The target is a STAS domain-containing protein from an unclassified Streptomyces, possibly a single domain of it.

Target sequence: MNVTVERHSASATLTPHGDIGFADLDQLRARVDQLPSDVTELVWDLHAVPFMDIAGLHLLGVSSPRLHVSVTNLPSQPLHLLRLAGELFPHMGWEQHLPDSSAPRAA

Starting minibinder sequence: MERFRRLEERFGSEEKRELYRKLIKIQRRVNRRRLRRKLEEGESIEEVERLLEENDDFLEEWLLEFAQQ

Computed backbone of the complex, before any changes:
């Protein structure tokens, strides 16, 4: 799987291209581990990930003492998966990655 | 499939079991898509079958971990 890395200051944006599943986790974790130690924010840009399975959620919900993890540009299937998992496993913290689509911010 | 069906019983409410069924449905759809892509990329059917079995083993472990918390 192809992963684009863009860095701006202490923030790194990783953009995977293609579906995310269990077999992709080791590669994606390795890319995260390769981030310089002065990176403190990790953004998963998922606009190019049309399908994601439960294994992909593990990347988003894993606690890291050095990295604050966030997600952007969720396509419809990964968004639906994240909503379901957040509802089913509320203790995992996945709800924090949801956009405010059900509660508009401007309101 | 039988292994994931048994995990359903670990959820204490019908509402949670329904959410779990939706989650497994998504998982199946993604797995079918990934299998098709791997075969199109030239992976042997034996290799794809092995990857699917490994994926199911780890997924069951993760779902058991999530369901206990």
């Amino acid at each position: 799987m192809n992963v684009t890395v863009e860095r701006h200051s202490a923030s790194a944006t990783l953009t995977p291209h293609g579906d995310i599943g269990f077999a992709d986790l080791d590669q994606l974790r390795a890319r995260v581990d390769q981030l310089p130690s002065d990176v403190t924010e990790l953004v998963w840009d998922l606009h190019a990930v049309p399908f994601m399975d439960i294994a992909g959620l593990h990347l988003l919900g894993v606690s890291s003492p050095r990295l604050h993890v966030s997600v952007t540009n969720l396509p419809s299937q990964p968004l639906h998966l994240l909503r379901l998992a957040g509802e089913l496993f509320p203790h995992m913290g996945w709800e924090q990655h949801l956009p405010d689509s059900s509660a508009p911010r401007a309101a | 499939m039988e292994r994931f069906r048994r995990l359903e019983e670990r959820f204490g409410s019908e509402e949670k079991r329904e959410l779990y069924r939706k989650l497994i449905k998504i998982q199946r759809r993604v797995n079918r898509r990934r299998l098709r892509r791997k075969l199109e990329e030239g992976e042997s059917i034996e290799e794809v079958e092995r990857l699917l079995e490994e994926n199911d083993d780890f997924l069951e472990e993760w779902l058991l971990e999530f369901a206990q918390q």

All structures and outcomes described here were predicted by computation, and none was measured in an experiment.

Note on L23Y, L63F and F66Y: together they greatly weakened predicted affinity relative to the starting design, which served as the parent. There, the binder's Leu23 lay against target Ile54 and Leu81, its Leu63 against Phe89, and its Phe66 against Phe89, Met92 and Trp94. The variant could not be placed reliably on the target. Larger side chains may have crowded this hydrophobic surface, but no single substitution could be blamed.

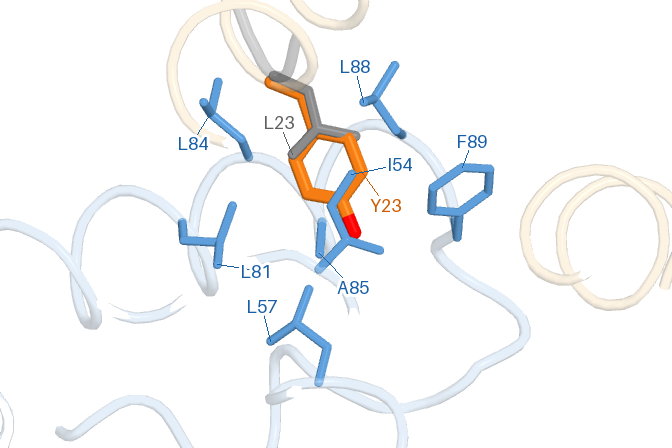
L23Y near target Ile54, Leu81 and Leu88, with the old side chain gray, the new one orange and target residues blue. In every panel, a dashed line is a polar contact in that particular model; some don't hold up in repeat predictions, and the text doesn't count them.

The E54P, L63Q, A67Q variant was predicted to bind far less tightly than the parent. The binder's Glu54 had only grazed target Phe22, and its Ala67 had grazed Phe89. No dependable complex emerged. Proline may have disrupted the binder's third helix, while glutamine at 63 replaced a hydrophobic partner for Phe89 with a polar one.

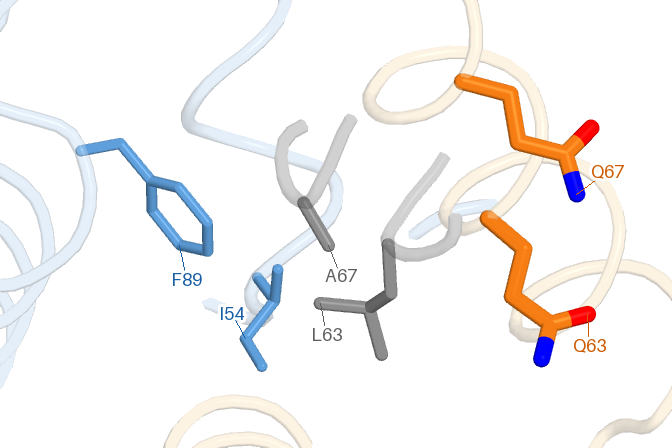
L63Q and A67Q beside target Ile54 and Phe89.

Summary for F11M, Q27R and W62I: a predicted setback. In the parent, loop residue Phe11 covered target Leu88 and Phe89, Gln27 hydrogen-bonded to target Asp53 and the Ile54 backbone, and Trp62 rested on target Leu25 and Ala55. The variant's placement was uncertain, though losing both aromatic rings plausibly cost packing.

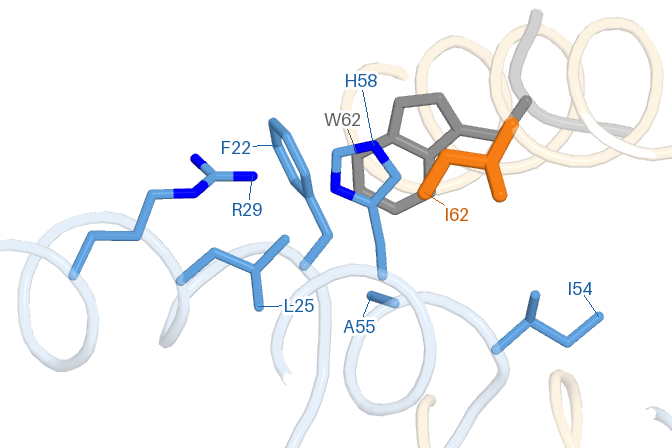
W62I near target Phe22, Leu25, Ala55 and His58.

Note on I26L and Q27S: predicted affinity stayed about the same, and the parent was retained. On the binder's second helix, Ile26 had touched target Leu81, whereas leucine also reached Gln77 and His80. Ser27 gave up the hydrogen bond to target Asp53 but kept the one to the Ile54 backbone, suggesting that the Asp53 bond was dispensable or compensated for.

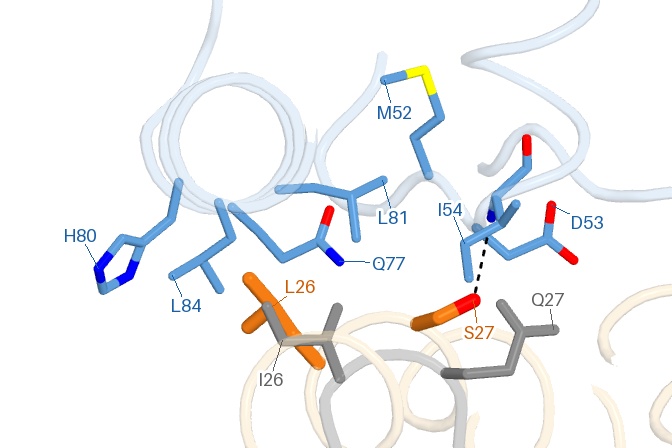
I26L and Q27S among target Asp53, Ile54, Gln77, His80 and Leu81.

The L23R, I26V, E54R variant was expected to bind much more weakly than the parent. Its binding mode was unresolved. Arginine at 23 would bring a charge to the spot where leucine met target Ile54 and Leu81, a likely penalty. Valine also shortened the side chain facing Leu81, and the charge reversal at binder position 54 could not be judged separately.

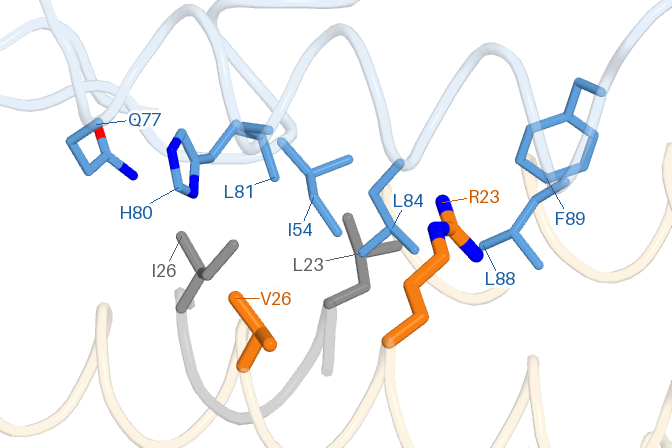
L23R and I26V near target Ile54, Leu81 and Leu84.

Summary for I26L, N55D and L63V: a setback in predicted binding, with no trustworthy structure of the complex. Since Leu26 had been tolerated before, suspicion fell on the other substitutions. Aspartate put a charge where the binder's Asn55 had touched target Phe22, and valine offered less reach toward target Phe89.

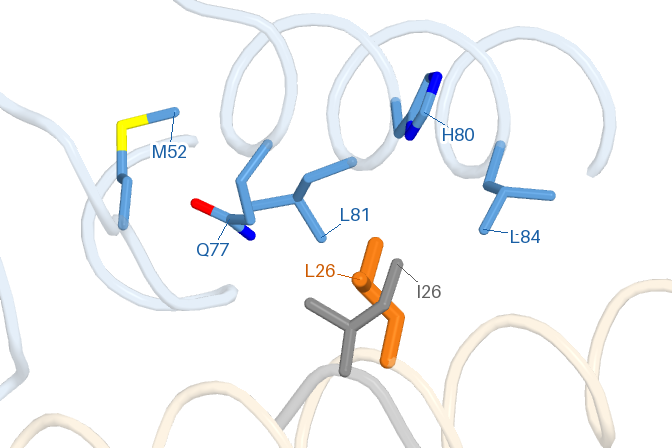
I26L beside target His80, Leu81 and Leu84.

Note on F11Y, Y20D and F66P: they sharply lowered predicted affinity and left the docking uncertain. The binder's Phe11 and Tyr20 had both contacted target Leu88, a poor partner for aspartate. Proline at 66 removed the ring that met target Phe89, Met92 and Trp94, and may also have distorted the helix end, whose backbone had hydrogen-bonded to target His91.

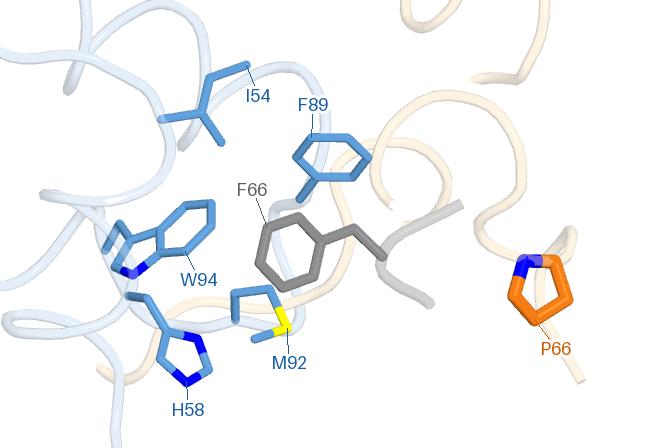
F66P near target Phe89, Met92 and Trp94, with the variant laid onto the parent's pose.

The I26L, R33F variant was predicted to bind about as well as the parent, and was not carried forward. Leu26 touched target His80 and Leu84 as well as Leu81. Phe33 kept arginine's contact with target Phe51 but could not form its salt bridge to Asp19. A new salt bridge from the binder's Arg34 to target Asp53 may have offset that loss.

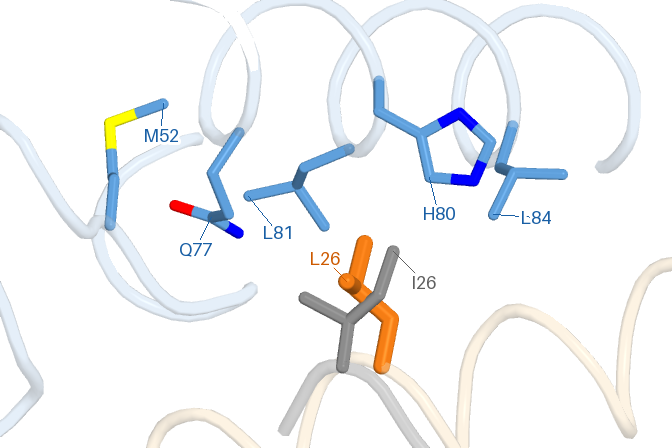
I26L facing target His80, Leu81 and Leu84.

Summary for L19Y and E54A: a predicted step backward. The binder's Leu19 had sat against target Glu87 and Leu88, where tyrosine may have been too bulky. Alanine at 54 trimmed a side chain that scarcely met the target but could have helped stabilize its own helix. Without a credible complex, both explanations remained tentative.

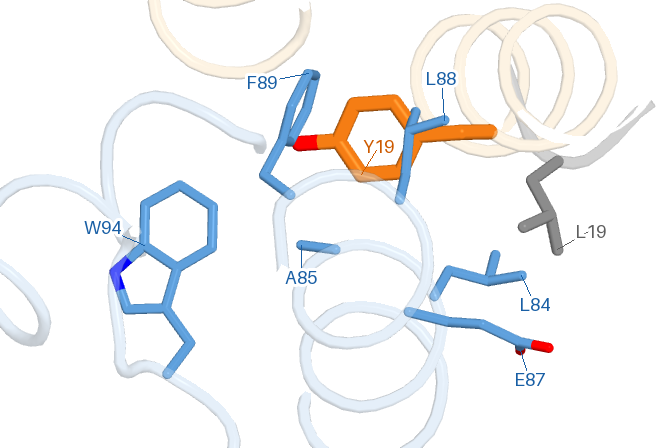
L19Y near target Leu84, Glu87 and Leu88, with the variant superimposed on the parent's pose.

Note on I26L, N55R and Q69T: they left predicted affinity essentially as it was, so the parent stayed. Leu26 still met target Leu81, and Arg55 kept the contact with target Phe22 while adding a salt bridge to Asp53. At the binder's C terminus, Thr69 lost touch with target His91, as did the backbone of Phe66. Gains and losses may have cancelled.

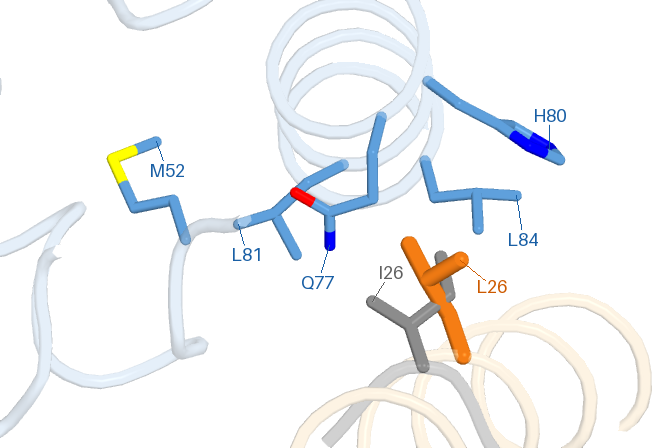
I26L with target Gln77, His80 and Leu81.

The I26L, L63M, A67T variant was expected to match the parent in binding, and did not replace it. Leu26 added target His80, Met63 reached target Ile54 while holding Phe89, and Thr67 met Phe89 more fully than alanine had. The binder's Leu23, however, lost target Leu81. Flexible, hydrophobic methionine appeared acceptable at 63, although the added contacts brought no net gain.

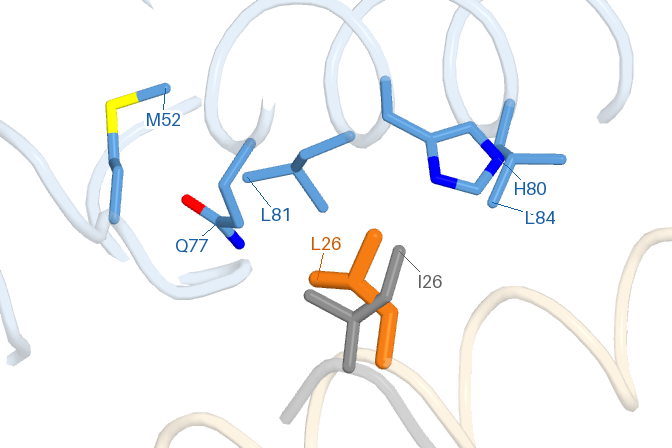
I26L alongside target Met52, His80 and Leu81.

Summary for L63V and F66Y: a setback in modelled binding. Unlike leucine, Val63 made no lasting contact with the target. Tyr66 touched target Phe89, His91 and Met92 but lost Trp94 and the backbone hydrogen bond to His91. The binder's Glu54 and Phe58 gained contacts while its Leu23 and Trp62 lost some. A shorter side chain and an added hydroxyl plausibly both fitted this hydrophobic patch less well.

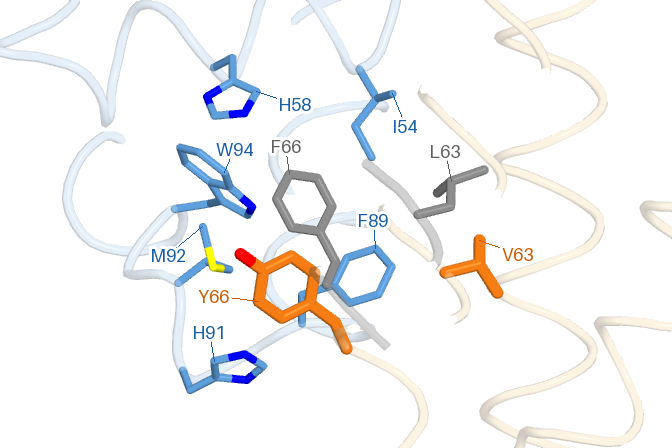
F66Y and L63V near target Phe89, His91, Met92 and Trp94.

Note on K22E and R34F: they greatly improved predicted affinity, and this variant became the parent. Glu22 kept lysine's packing against target Leu84 and added a hydrogen bond to His80, for which a carboxylate is a good acceptor. Phe34 traded arginine's contact with target Gly21 and salt bridge to Asp24 for packing on Ala23. The binder's Leu19 and Leu23 also gained target Leu84, and its Arg29 reached Phe51. Either substitution, or both, could have driven the gain.

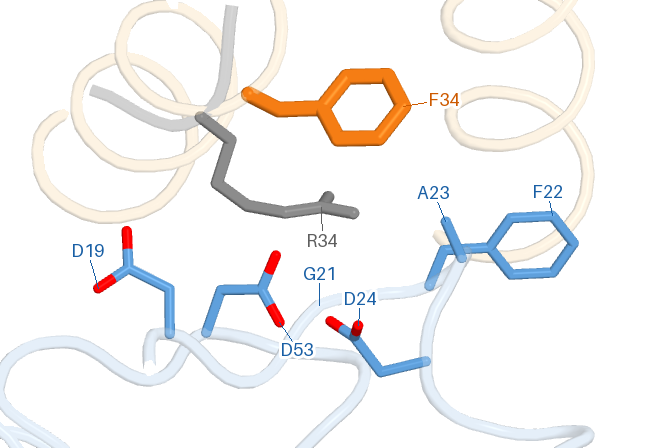
R34F near target Gly21, Ala23 and Asp24.

The I26W, R33K variant was predicted to bind far less tightly than the new parent. Trp26 touched target Gln77 and His80 but left Leu81, perhaps because the indole was too large to sit where isoleucine had. Lys33 preserved the charge yet held neither target Asp19 nor Phe51, and the binder's Arg29 lost Phe51 too. Because Phe33 had been tolerated without the salt bridge, the lost packing seemed the likelier cause.

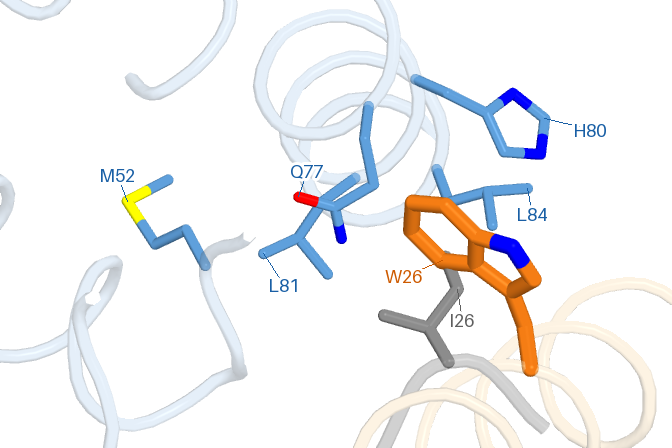
I26W beside target Gln77, His80 and Leu81.

Summary for F58M and A67S: a neutral change in predicted binding, and neither was kept. Met58 leaned on target Phe22 as phenylalanine had, and Ser67, like alanine, only brushed target Phe89. The binder's Gln69 lost target His91 at no evident cost. Position 58 apparently did not require a ring.

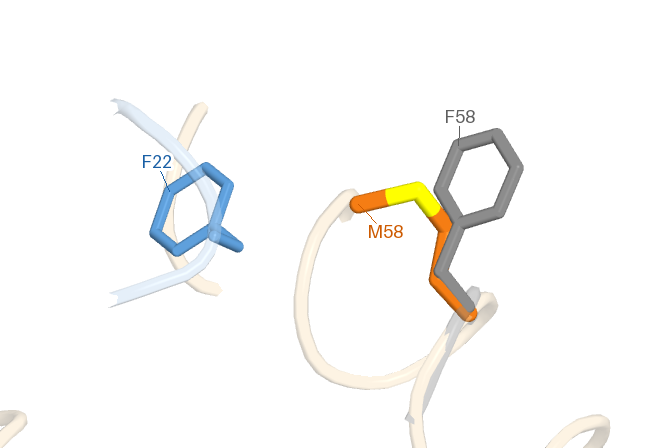
F58M next to target Phe22.

Note on K16L, F58H and F66W: they improved predicted affinity, and all were carried into the next parent. Leu16, like lysine, hardly touched target Glu87 and Leu88, and the binder's His58 had no persistent contact where phenylalanine had met target Phe22. Trp66 retained target His58, Phe89, Met92 and Trp94 and extended to Ile54 and Leu57. The larger ring's fuller coverage of this hydrophobic patch was the likeliest source of the gain, though it was not tested alone.

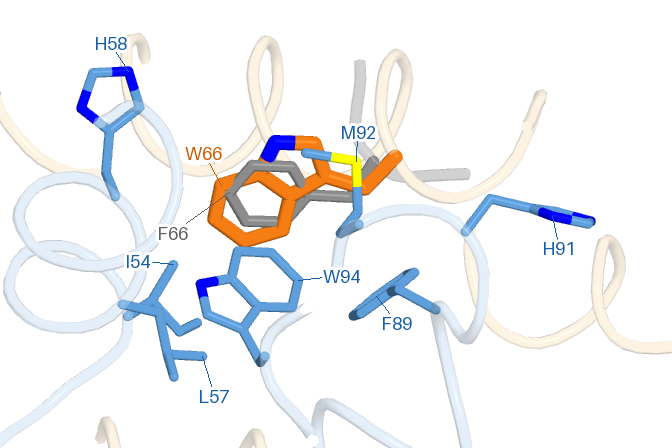
F66W among target Ile54, Leu57, His58, Phe89, Met92 and Trp94.

The I26L, L59Y, L63R variant was expected to bind much less tightly than the parent, and gave no reliable pose. The binder's Leu59 and Leu63 had both contacted target Ile54, with Leu63 also meeting Phe89. Bulk at 59 or charge at 63 probably suited that surface poorly, since Leu26 had repeatedly been tolerated.

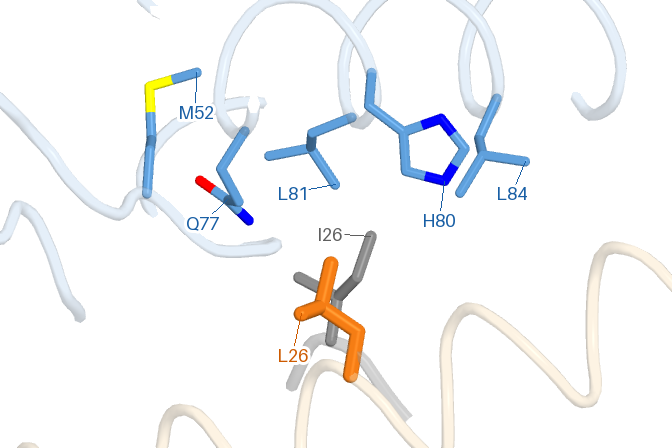
I26L near target Leu81 and Leu84, with the variant overlaid on the parent's pose.

Summary for Y20M, N31W and R33W: a large predicted setback. Tyr20 had skimmed target Leu88, and methionine made no stable contact. Trp31 packed against and hydrogen-bonded to target Asp53, which asparagine had only grazed, but Trp33 lost both Asp19 and Phe51. The whole binder shifted, its Phe11 leaving target Leu88 and Phe89 while its Leu19, Glu22 and Leu23 moved onto Phe89. The bulky tryptophans may have been incompatible with the earlier pose.

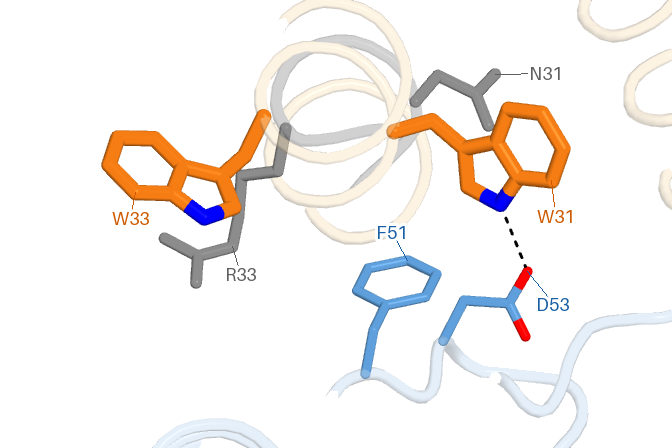
R33W and N31W near target Phe51 and Asp53, with the old binder laid onto the new pose.

Note on L23M, N55A and L59A: they improved predicted affinity and were kept. Leu23 had touched target Ile54 and Leu88, whereas Met23 also reached Leu57, Leu81, Leu84, Ala85 and Phe89. Ala55 and Ala59 still met target Phe22 and Ile54, respectively. The binder's Leu16 and Tyr20 settled onto target Leu88, although its Gln27 and Trp62 lost hydrogen bonds to target Asp53 and His58. Unbranched methionine probably filled the hydrophobic pocket better, and the small, helix-favoring alanines may also have helped.

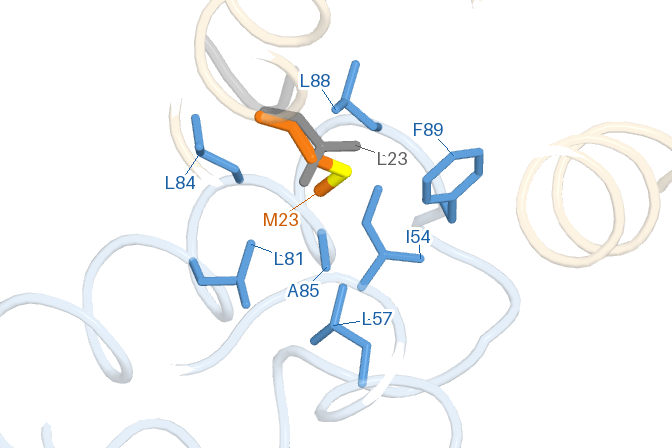
L23M among target Ile54, Leu57, Leu81, Leu84, Ala85, Leu88 and Phe89.

That variant was the best overall, with a confidently modelled interface and far stronger predicted binding than the starting design. It carried K16L, K22E, L23M, R34F, N55A, F58H, L59A and F66W.

Final sequence: MERFRRLEERFGSEELRELYREMIKIQRRVNRRFLRRKLEEGESIEEVERLLEEADDHAEEWLLEWAQQ

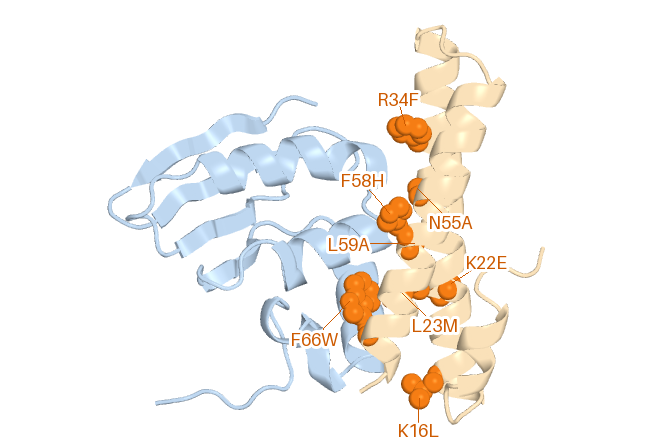
The final complex, with the target pale blue, the binder pale orange and side chains that differ from the start as orange spheres.

Taken together, the predictions favored well-fitted hydrophobic side chains from the binder's second and third helices over the target surface around Ile54, Leu81, Leu88 and Phe89. The best combination had flexible methionine at binder position 23 and tryptophan at 66, the latter reaching target Met92 and Trp94. Isoleucine or leucine suited 26, and leucine or methionine suited 63. The binder's Phe11, Leu19 and Tyr20 covered target Leu88, and its Trp62 covered Phe22 and Leu25, while alanine sufficed at 55 and 59.

Around this core, the predictions favored Glu22 facing target His80 together with Phe34 on target Ala23. The best design also kept a hydrogen bond from Gln27 to the target's Ile54 backbone, and Arg33 against target Phe51 and Asp19. The features to avoid, each seen only alongside other substitutions, were charged or polar side chains at binder positions 23 and 63, valine at 63, tyrosine at 66, proline in the third helix, and bulky rings at 19, 23, 26, 31 or 59.